Scientist: The starting design is a 72-residue minibinder against a C-type lectin domain-containing protein from Pleocyemata. How does it sit?

Target: MGSNTVLASVKSPDIHRDIYEYIIAYGLGGSFWLGASDVAVEGDWHWMDGSRVARGTPYWAIHSSFTGWIQEPDGGAEENCLALDSSMKYYFNDLSCSLLHHAVCEERL

Starting binder: QPPPRRRLTLLVPAAEFEAALARKGKPLADVEVEIKPRDDPEGLEKILSLGPRFRALDVEDVAAIRLGRDVQ

This is the structural model for those sequences.
């Protein structure tokens, strides 16, 4: 059966900001799964509709390390699922699909 | 030509949503909330077809919070 409801694709900064504002306004906390993975080809992230996830800013987290700045995604072959990461101010991060998180989904109308 | 319209929904454990709503103390005029009982796994499993583990699947009710107006 085809489904009109899937994990959400977030392809505009406006939509990204709207989701963030709802999370904060209600104090929902926790990270939220989105509808992207790199399971087929490591490092090559795609949304549920097959389109490629845009790289870099404004979506992906950037954080400091001992050796400088780290641009996500950088989790390697063990982290194949995409989340709005609460520890990264709800920017995109690649995380292990086995982690227990909330979810954002979408329904085509 | 504009892209198809869609509606976004946040899925969180119902108990967490109810606690958060109590802290805010205000209604959500442009948001629809449906409580999905834990014995409705077919719908939730299709949403999570990429394989991530949804917090609450199979163990508690889920609040489905349909956000704002339709988006593109």
């Amino acid at each position: 059966m085809g489904s009109n409801t899937v994990l959400a694709s977030v392809k505009s900064p406006d939509i990204h900001r709207d989701i963030y504002e709802y999370i904060i306004a209600y104090g929902l906390g926790g990270s939220f799964w989105l509808g992207a993975s790199d399971v087929a080809v490591e490092g090559d992230w795609h949304w549920m509709d097959g389109s490629r996830v845009a790289r870099g800013t404004p979506y992906w987290a950037i954080h400091s390390s001992f050796t400088g700045w780290i641009q996500e995604p950088d989790g390697g072959a063990e982290e194949n699922c995409l989340a709005l990461d609460s520890s990264m101010k709800y920017y995109f991060n690649d995380l292990s699909c086995s982690l227990l998180h909330h979810a954002v989904c979408e329904e085509r109308l | 030509q504009p892209p198809p319209r869609r509606r976004l929904t946040l899925l969180v454990p119902a108990a967490e949503f109810e606690a958060a709503l109590a802290r805010k103390g205000k209604p959500l005029a442009d948001v629809e909330v449906e409580i999905k009982p834990r014995d409705d796994p077919e719908g939730l499993e299709k949403i999570l077809s990429l394989g991530p583990r949804f917090r609450a699947l199979d163990v508690e009710d889920v609040a489905a919070i349909r956000l704002g107006r339709d988006v593109q």

Colleague: Its first strand pairs with the target's strand around Ala103 to Glu107. Binder Pro52 to Arg55 lie against target Trp33 and Leu100 to Ala103, while the binder's tail meets the helix carrying Tyr22. All structures and outcomes here are computed, not measured.

Scientist: Would Leu11 to Ile, Ile47 to Leu, Gly51 to Gln and Gln72 to Ile together mature affinity?

Colleague: No, predicted affinity erodes, so the start remains the baseline. Ile11 keeps its backbone hydrogen bond to target Ala103 but stops packing on Cys105, and binder Arg53 loses its bond to Trp33. Leu47 and Gln51 add packing on target Val6 and Leu7, apparently too little to compensate.

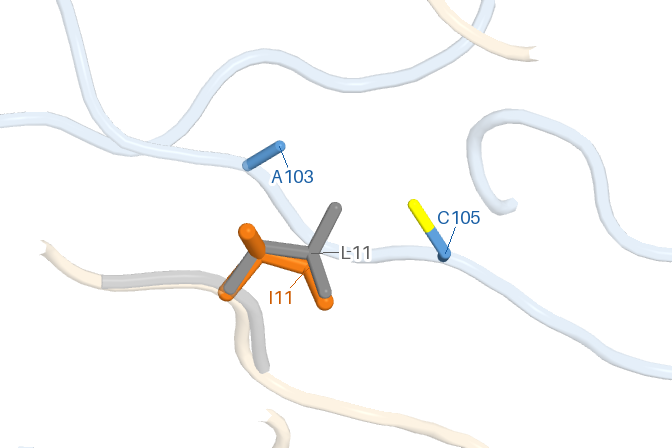
Leu11 to Ile beside target Ala103 and Cys105, with the old side chain gray, the new orange and the target's residues blue. Only one of the repeated predictions is pictured each time, with dashes for its possible hydrogen bonds; the text follows the consensus of the predictions, so the two can differ.

Scientist: Is binding enhanced by Val12 to Gln, Pro13 to Ser and Pro52 to Thr?

Colleague: No, it is predicted to fall sharply, with no reliable placement. In the baseline, Val12 rests on target Leu28, Phe32 and His102, Pro13 on His102, and Pro52 on Leu7, Trp33 and Cys81. Polar replacements probably suit these largely hydrophobic patches poorly.

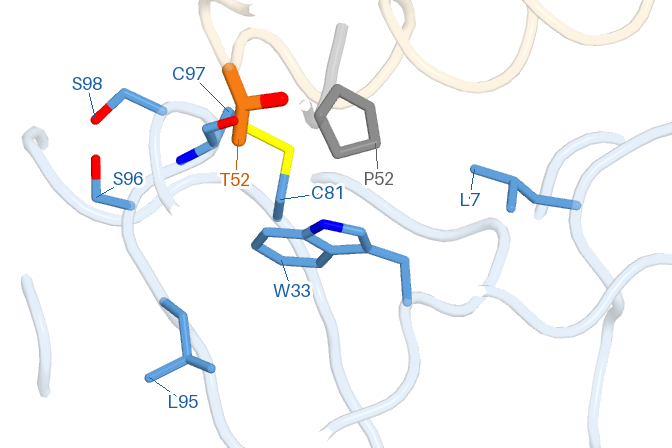
Pro52 to Thr, overlaid on the earlier pose, near target Leu7, Trp33 and Cys81.

Scientist: How would Thr9 to Ala, Glu34 to Thr, Pro37 to Lys and Gly43 to Ala change engagement?

Colleague: Modelled engagement weakens greatly, and the docking becomes uncertain. Only Thr9 has a steady contact, a backbone bond to target Cys105 that alanine could also make, so the contacts don't explain this.

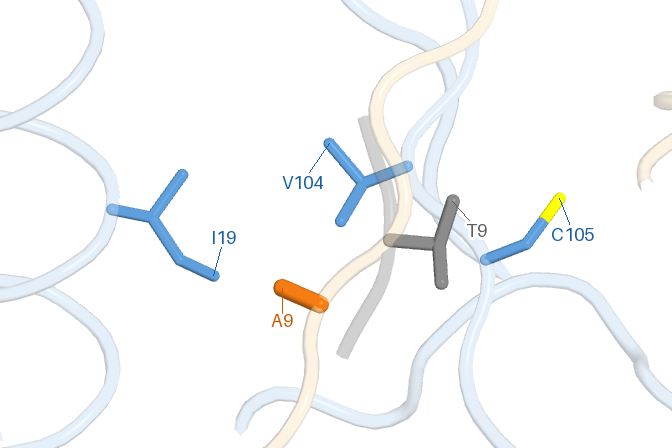
Thr9 to Ala near target Ile19, Val104 and Cys105.

Scientist: What would you anticipate from Gly68 to Pro?

Colleague: A predicted improvement, making this the baseline. Glycine's backbone hydrogen bond to target Tyr22 gives way to proline packing against that residue. Proline's ring suits an aromatic neighbor and may also stiffen the loop.

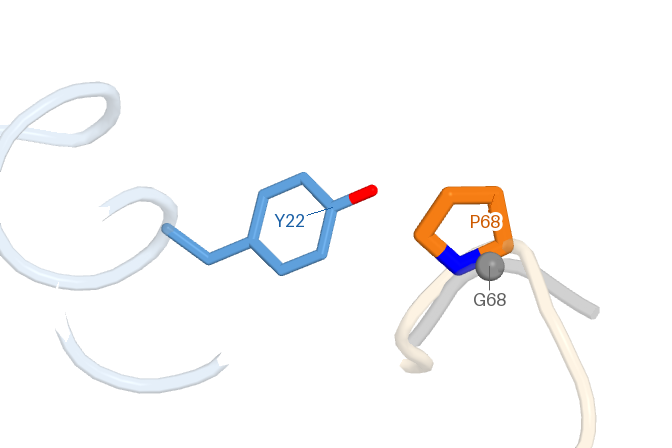
Gly68 to Pro beside target Tyr22.

Scientist: Would Lys24 to Ala, Gly43 to Leu, Leu67 to His and Val71 to Ala count as affinity maturation?

Colleague: No, computed affinity drops steeply, and no dependable pose emerges. Lys24, Leu67 and Val71 normally cover the target helix at Tyr26, Ile19, Tyr22 and Ile15. Shorter or more polar side chains plausibly weaken that cover.

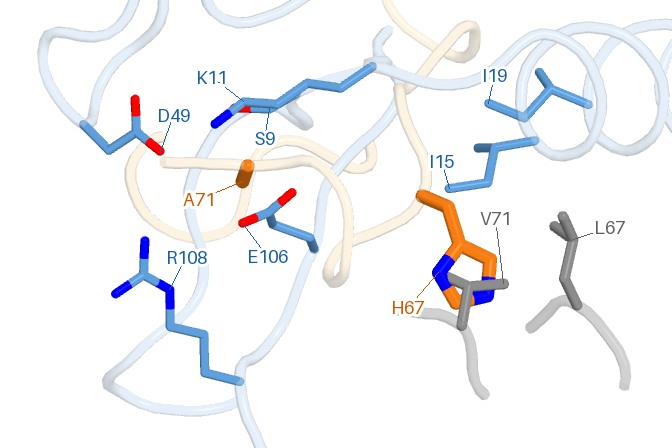
Leu67 to His and Val71 to Ala, overlaid on the earlier pose, near target Ile15 and Ile19.

Scientist: Do Thr9 to Tyr, Lys36 to Leu, Gly43 to Lys and Lys46 to Glu enhance binding?

Colleague: Yes, in the prediction, and all four enter the baseline. Tyr9 keeps the backbone bond to target Cys105, packs on Cys105 and Met1, and hydrogen-bonds to Glu107. Leu36 and Lys43 also settle against Met1, while Glu46 gives up lysine's contact with Ser3. Enclosing the greasy methionine may help, though no single mutation can take the credit.

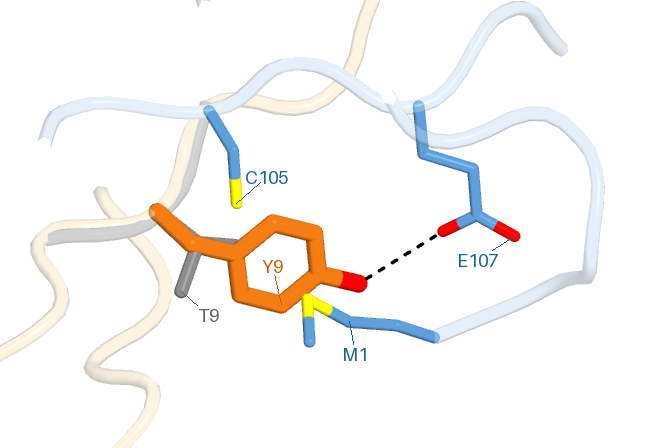
Thr9 to Tyr with target Met1, Cys105 and Glu107.

Scientist: What happens to engagement with Tyr9 to Glu, Leu21 to Phe and Leu48 to Tyr?

Colleague: It is expected to weaken greatly, and the pose shifts. Glu9 keeps the backbone bond but loses tyrosine's packing and puts a negative charge near target Glu107, probably repelling it. Tyr48 loses leucine's contact with target Leu7, and Phe21 makes no lasting contact.

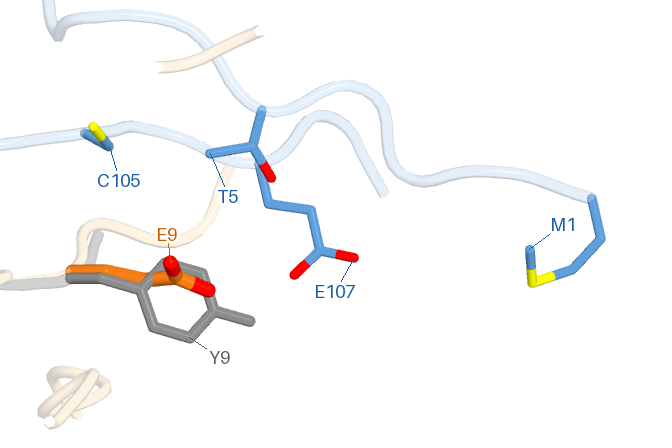
Tyr9 to Glu near target Met1, Cys105 and Glu107.

Scientist: What outcome would you expect from Arg6 to Asn?

Colleague: A predicted decline. Asparagine hydrogen-bonds to target Glu106, but arginine's salt bridge to it and bond to the Ser9 backbone are gone. Length and positive charge both seem useful here.

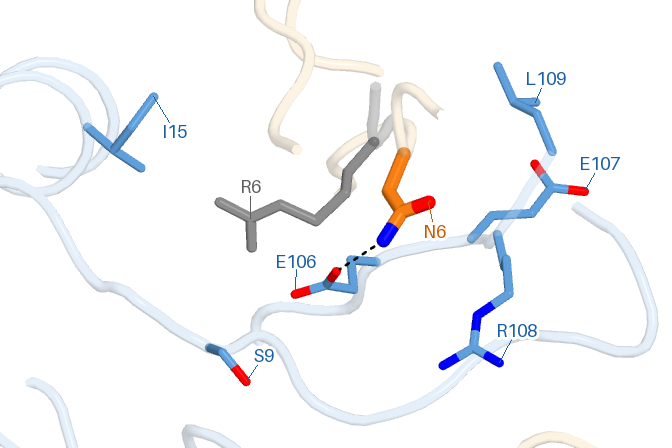
Arg6 to Asn with target Ser9, Glu106, Glu107 and Arg108.

Scientist: Does affinity mature with Leu8 to Met, Gly51 to Ile and Pro68 to Ile?

Colleague: No, modelled affinity erodes. Met8 trades target Ile19 and Glu106 for Ile15, while Ile68 still meets Tyr22. Ile51 gains packing on Thr5 to Leu7, but binder Ile47 loses Thr5 and Val6, so the larger residue may simply displace a neighbor.

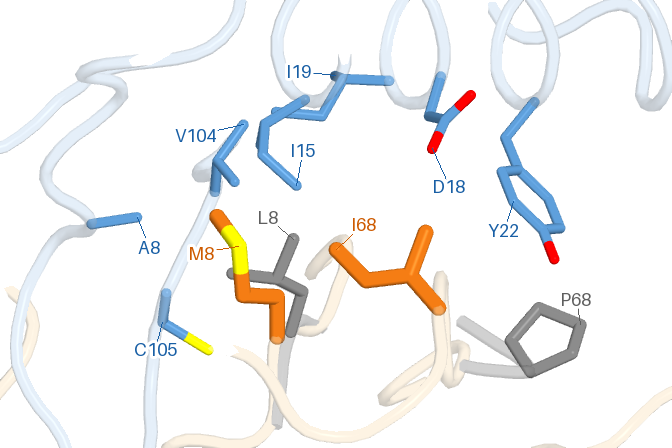
Leu8 to Met and Pro68 to Ile near target Ile15, Ile19 and Tyr22.

Scientist: Is binding enhanced by Leu67 to Glu?

Colleague: No, predicted binding is greatly diminished. Leucine packs on target Ile19 and Tyr22, whereas the binder now docks differently, with glutamate only grazing Trp33 and Cys97 to Leu100. Burying a charge on the original hydrophobic patch is probably too costly.

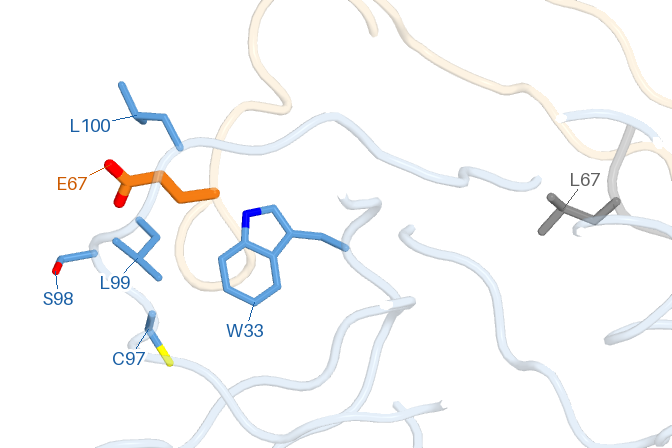
Leu67 to Glu near target Trp33 and Cys97 to Leu100, with the old binder overlaid on the candidate's pose.

Scientist: How would Val12 to His, Glu16 to His, Pro68 to Met and Gln72 to Leu affect engagement?

Colleague: Computed engagement weakens severely, leaving no trustworthy pose. The mutations alter Val12's hydrophobic fit, Glu16's hydrogen bond to target His102 and Pro68's packing on Tyr22. Both candidates replacing Val12 fare badly, though neither isolates it.

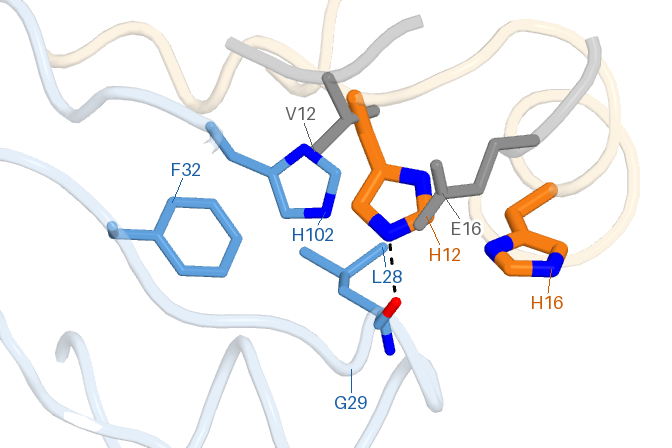
Val12 to His and Glu16 to His near target Leu28, Phe32 and His102.

Scientist: What would you anticipate from Lys26 to Leu, Glu45 to Ser and Leu57 to Glu?

Colleague: A modelled improvement, and all three join the baseline. Lysine only brushes target Ala25 and Tyr26, whereas leucine packs on Tyr26, a natural partner for a nonpolar side chain. Binder Leu50 also gains target Gly35 and Ala36. Positions 45 and 57 make no steady contact before or after, so their share is unclear.

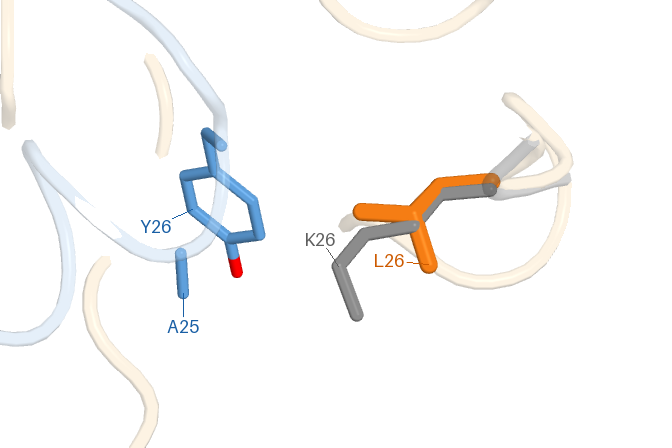
Lys26 to Leu beside target Ala25 and Tyr26.

Scientist: Would Arg7 to Asn, Leu10 to Gln, Lys24 to Met and Arg53 to Tyr mature affinity?

Colleague: No, predicted affinity plunges, with no convincing docking. Leu10 sits among target Tyr22, Ile23, Phe32 and Val104, an unlikely home for polar glutamine. Arg7, Lys24 and Arg53 all pack and hydrogen-bond to the target too, so the cause can't be singled out.

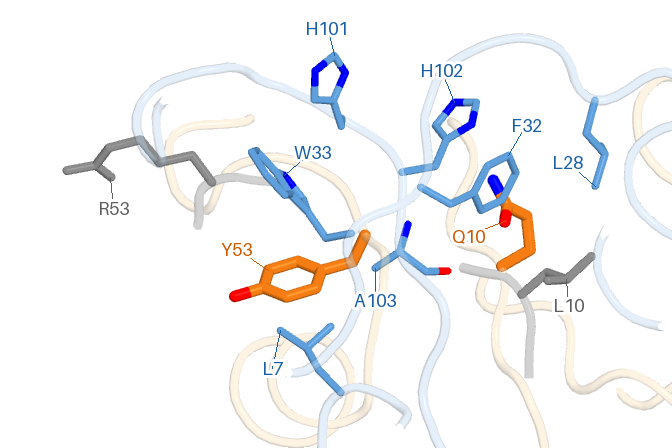
Leu10 to Gln and Arg53 to Tyr, overlaid on the earlier pose, near target Phe32, Trp33 and His101.

Scientist: Do Phe17 to Leu, Ile47 to Val, Ile65 to Leu and Arg66 to Glu enhance binding?

Colleague: No, modelled binding is diminished. Ile47 spans target Thr5, Val6, Leu7 and Cys105, but valine reaches only Thr5, suggesting that one carbon matters. The other three positions keep much the same contacts.

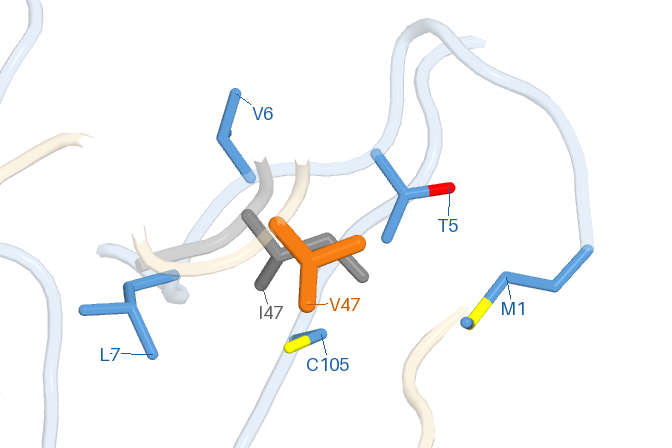
Ile47 to Val with target Thr5, Val6, Leu7 and Cys105.

Scientist: How would Arg23 to Lys change engagement?

Colleague: It is predicted to weaken greatly. Arginine only skims target Gly27 and lysine holds no contact, which hardly explains it. Elsewhere, binder Tyr9 loses packing on Cys105, and Leu10 on Tyr22 and Ile23, hinting at an indirect effect.

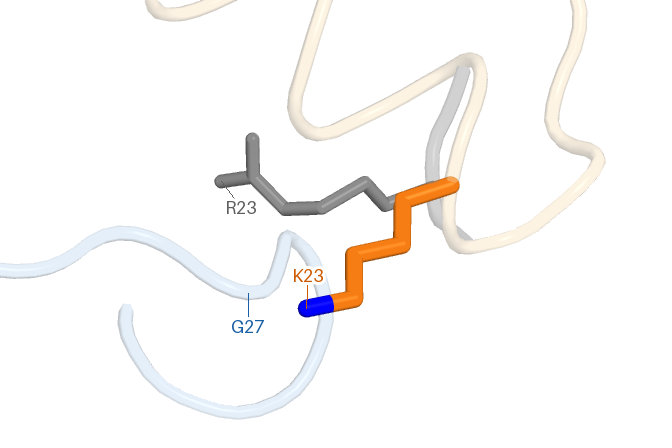
Arg23 to Lys near target Gly27.

Scientist: And what would you expect from Ala64 to Asn?

Colleague: A computed decline. Alanine packs on target Met1, asparagine scarcely reaches it, and binder Tyr9 and Leu36 lose it too. A larger, polar group seems to disturb that cluster.

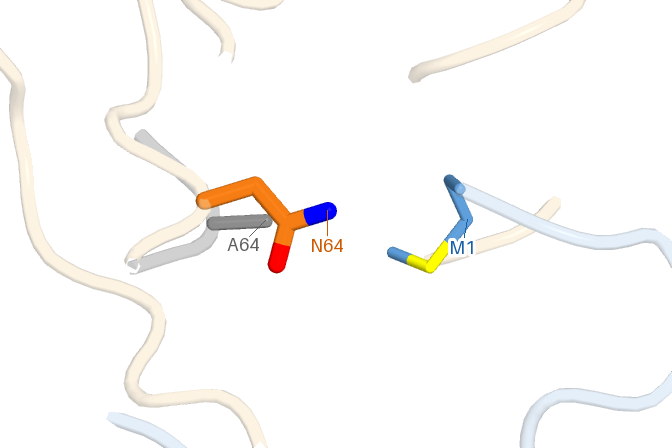
Ala64 to Asn beside target Met1.

Scientist: Which design comes out best?

Colleague: The one carrying Tyr9, Leu26, Leu36, Lys43, Ser45, Glu46, Glu57 and Pro68. It has a confidently modelled interface and is predicted to bind far better than the start.

Final binder: QPPPRRRLYLLVPAAEFEAALARKGLPLADVEVEILPRDDPEKLSEILSLGPRFRAEDVEDVAAIRLPRDVQ

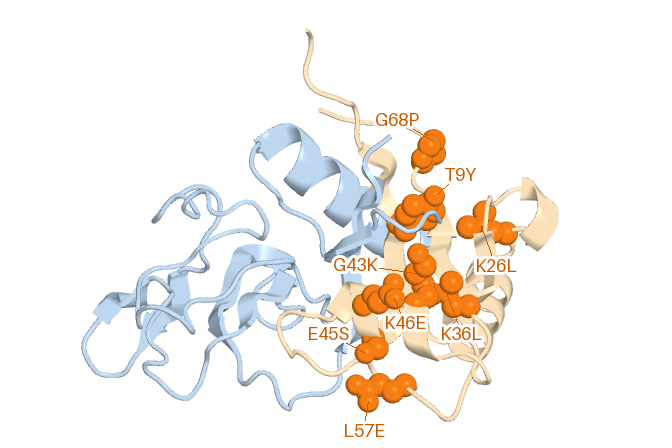
The final complex, with the target pale blue, the binder pale orange and side chains that differ from the start as orange spheres.

Scientist: What does this target want from a binder?

Colleague: The predictions favor a paired strand with Arg6 facing target Glu106, Tyr9 reaching Glu107, and hydrophobic side chains at binder positions 8, 10, 11 and 12. They favor Leu26, Leu67 and Pro68 against the target helix's tyrosines, Leu36 and small Ala64 around its Met1, and Ile47 and Pro52 against its Leu7. Binder Arg53 and Arg55 supply backbone bonds to His101, and Arg23 is worth keeping despite its scant contact. They disfavor polar groups on the hydrophobic patches, especially at positions 64 and 67, and probably a negative charge at position 9.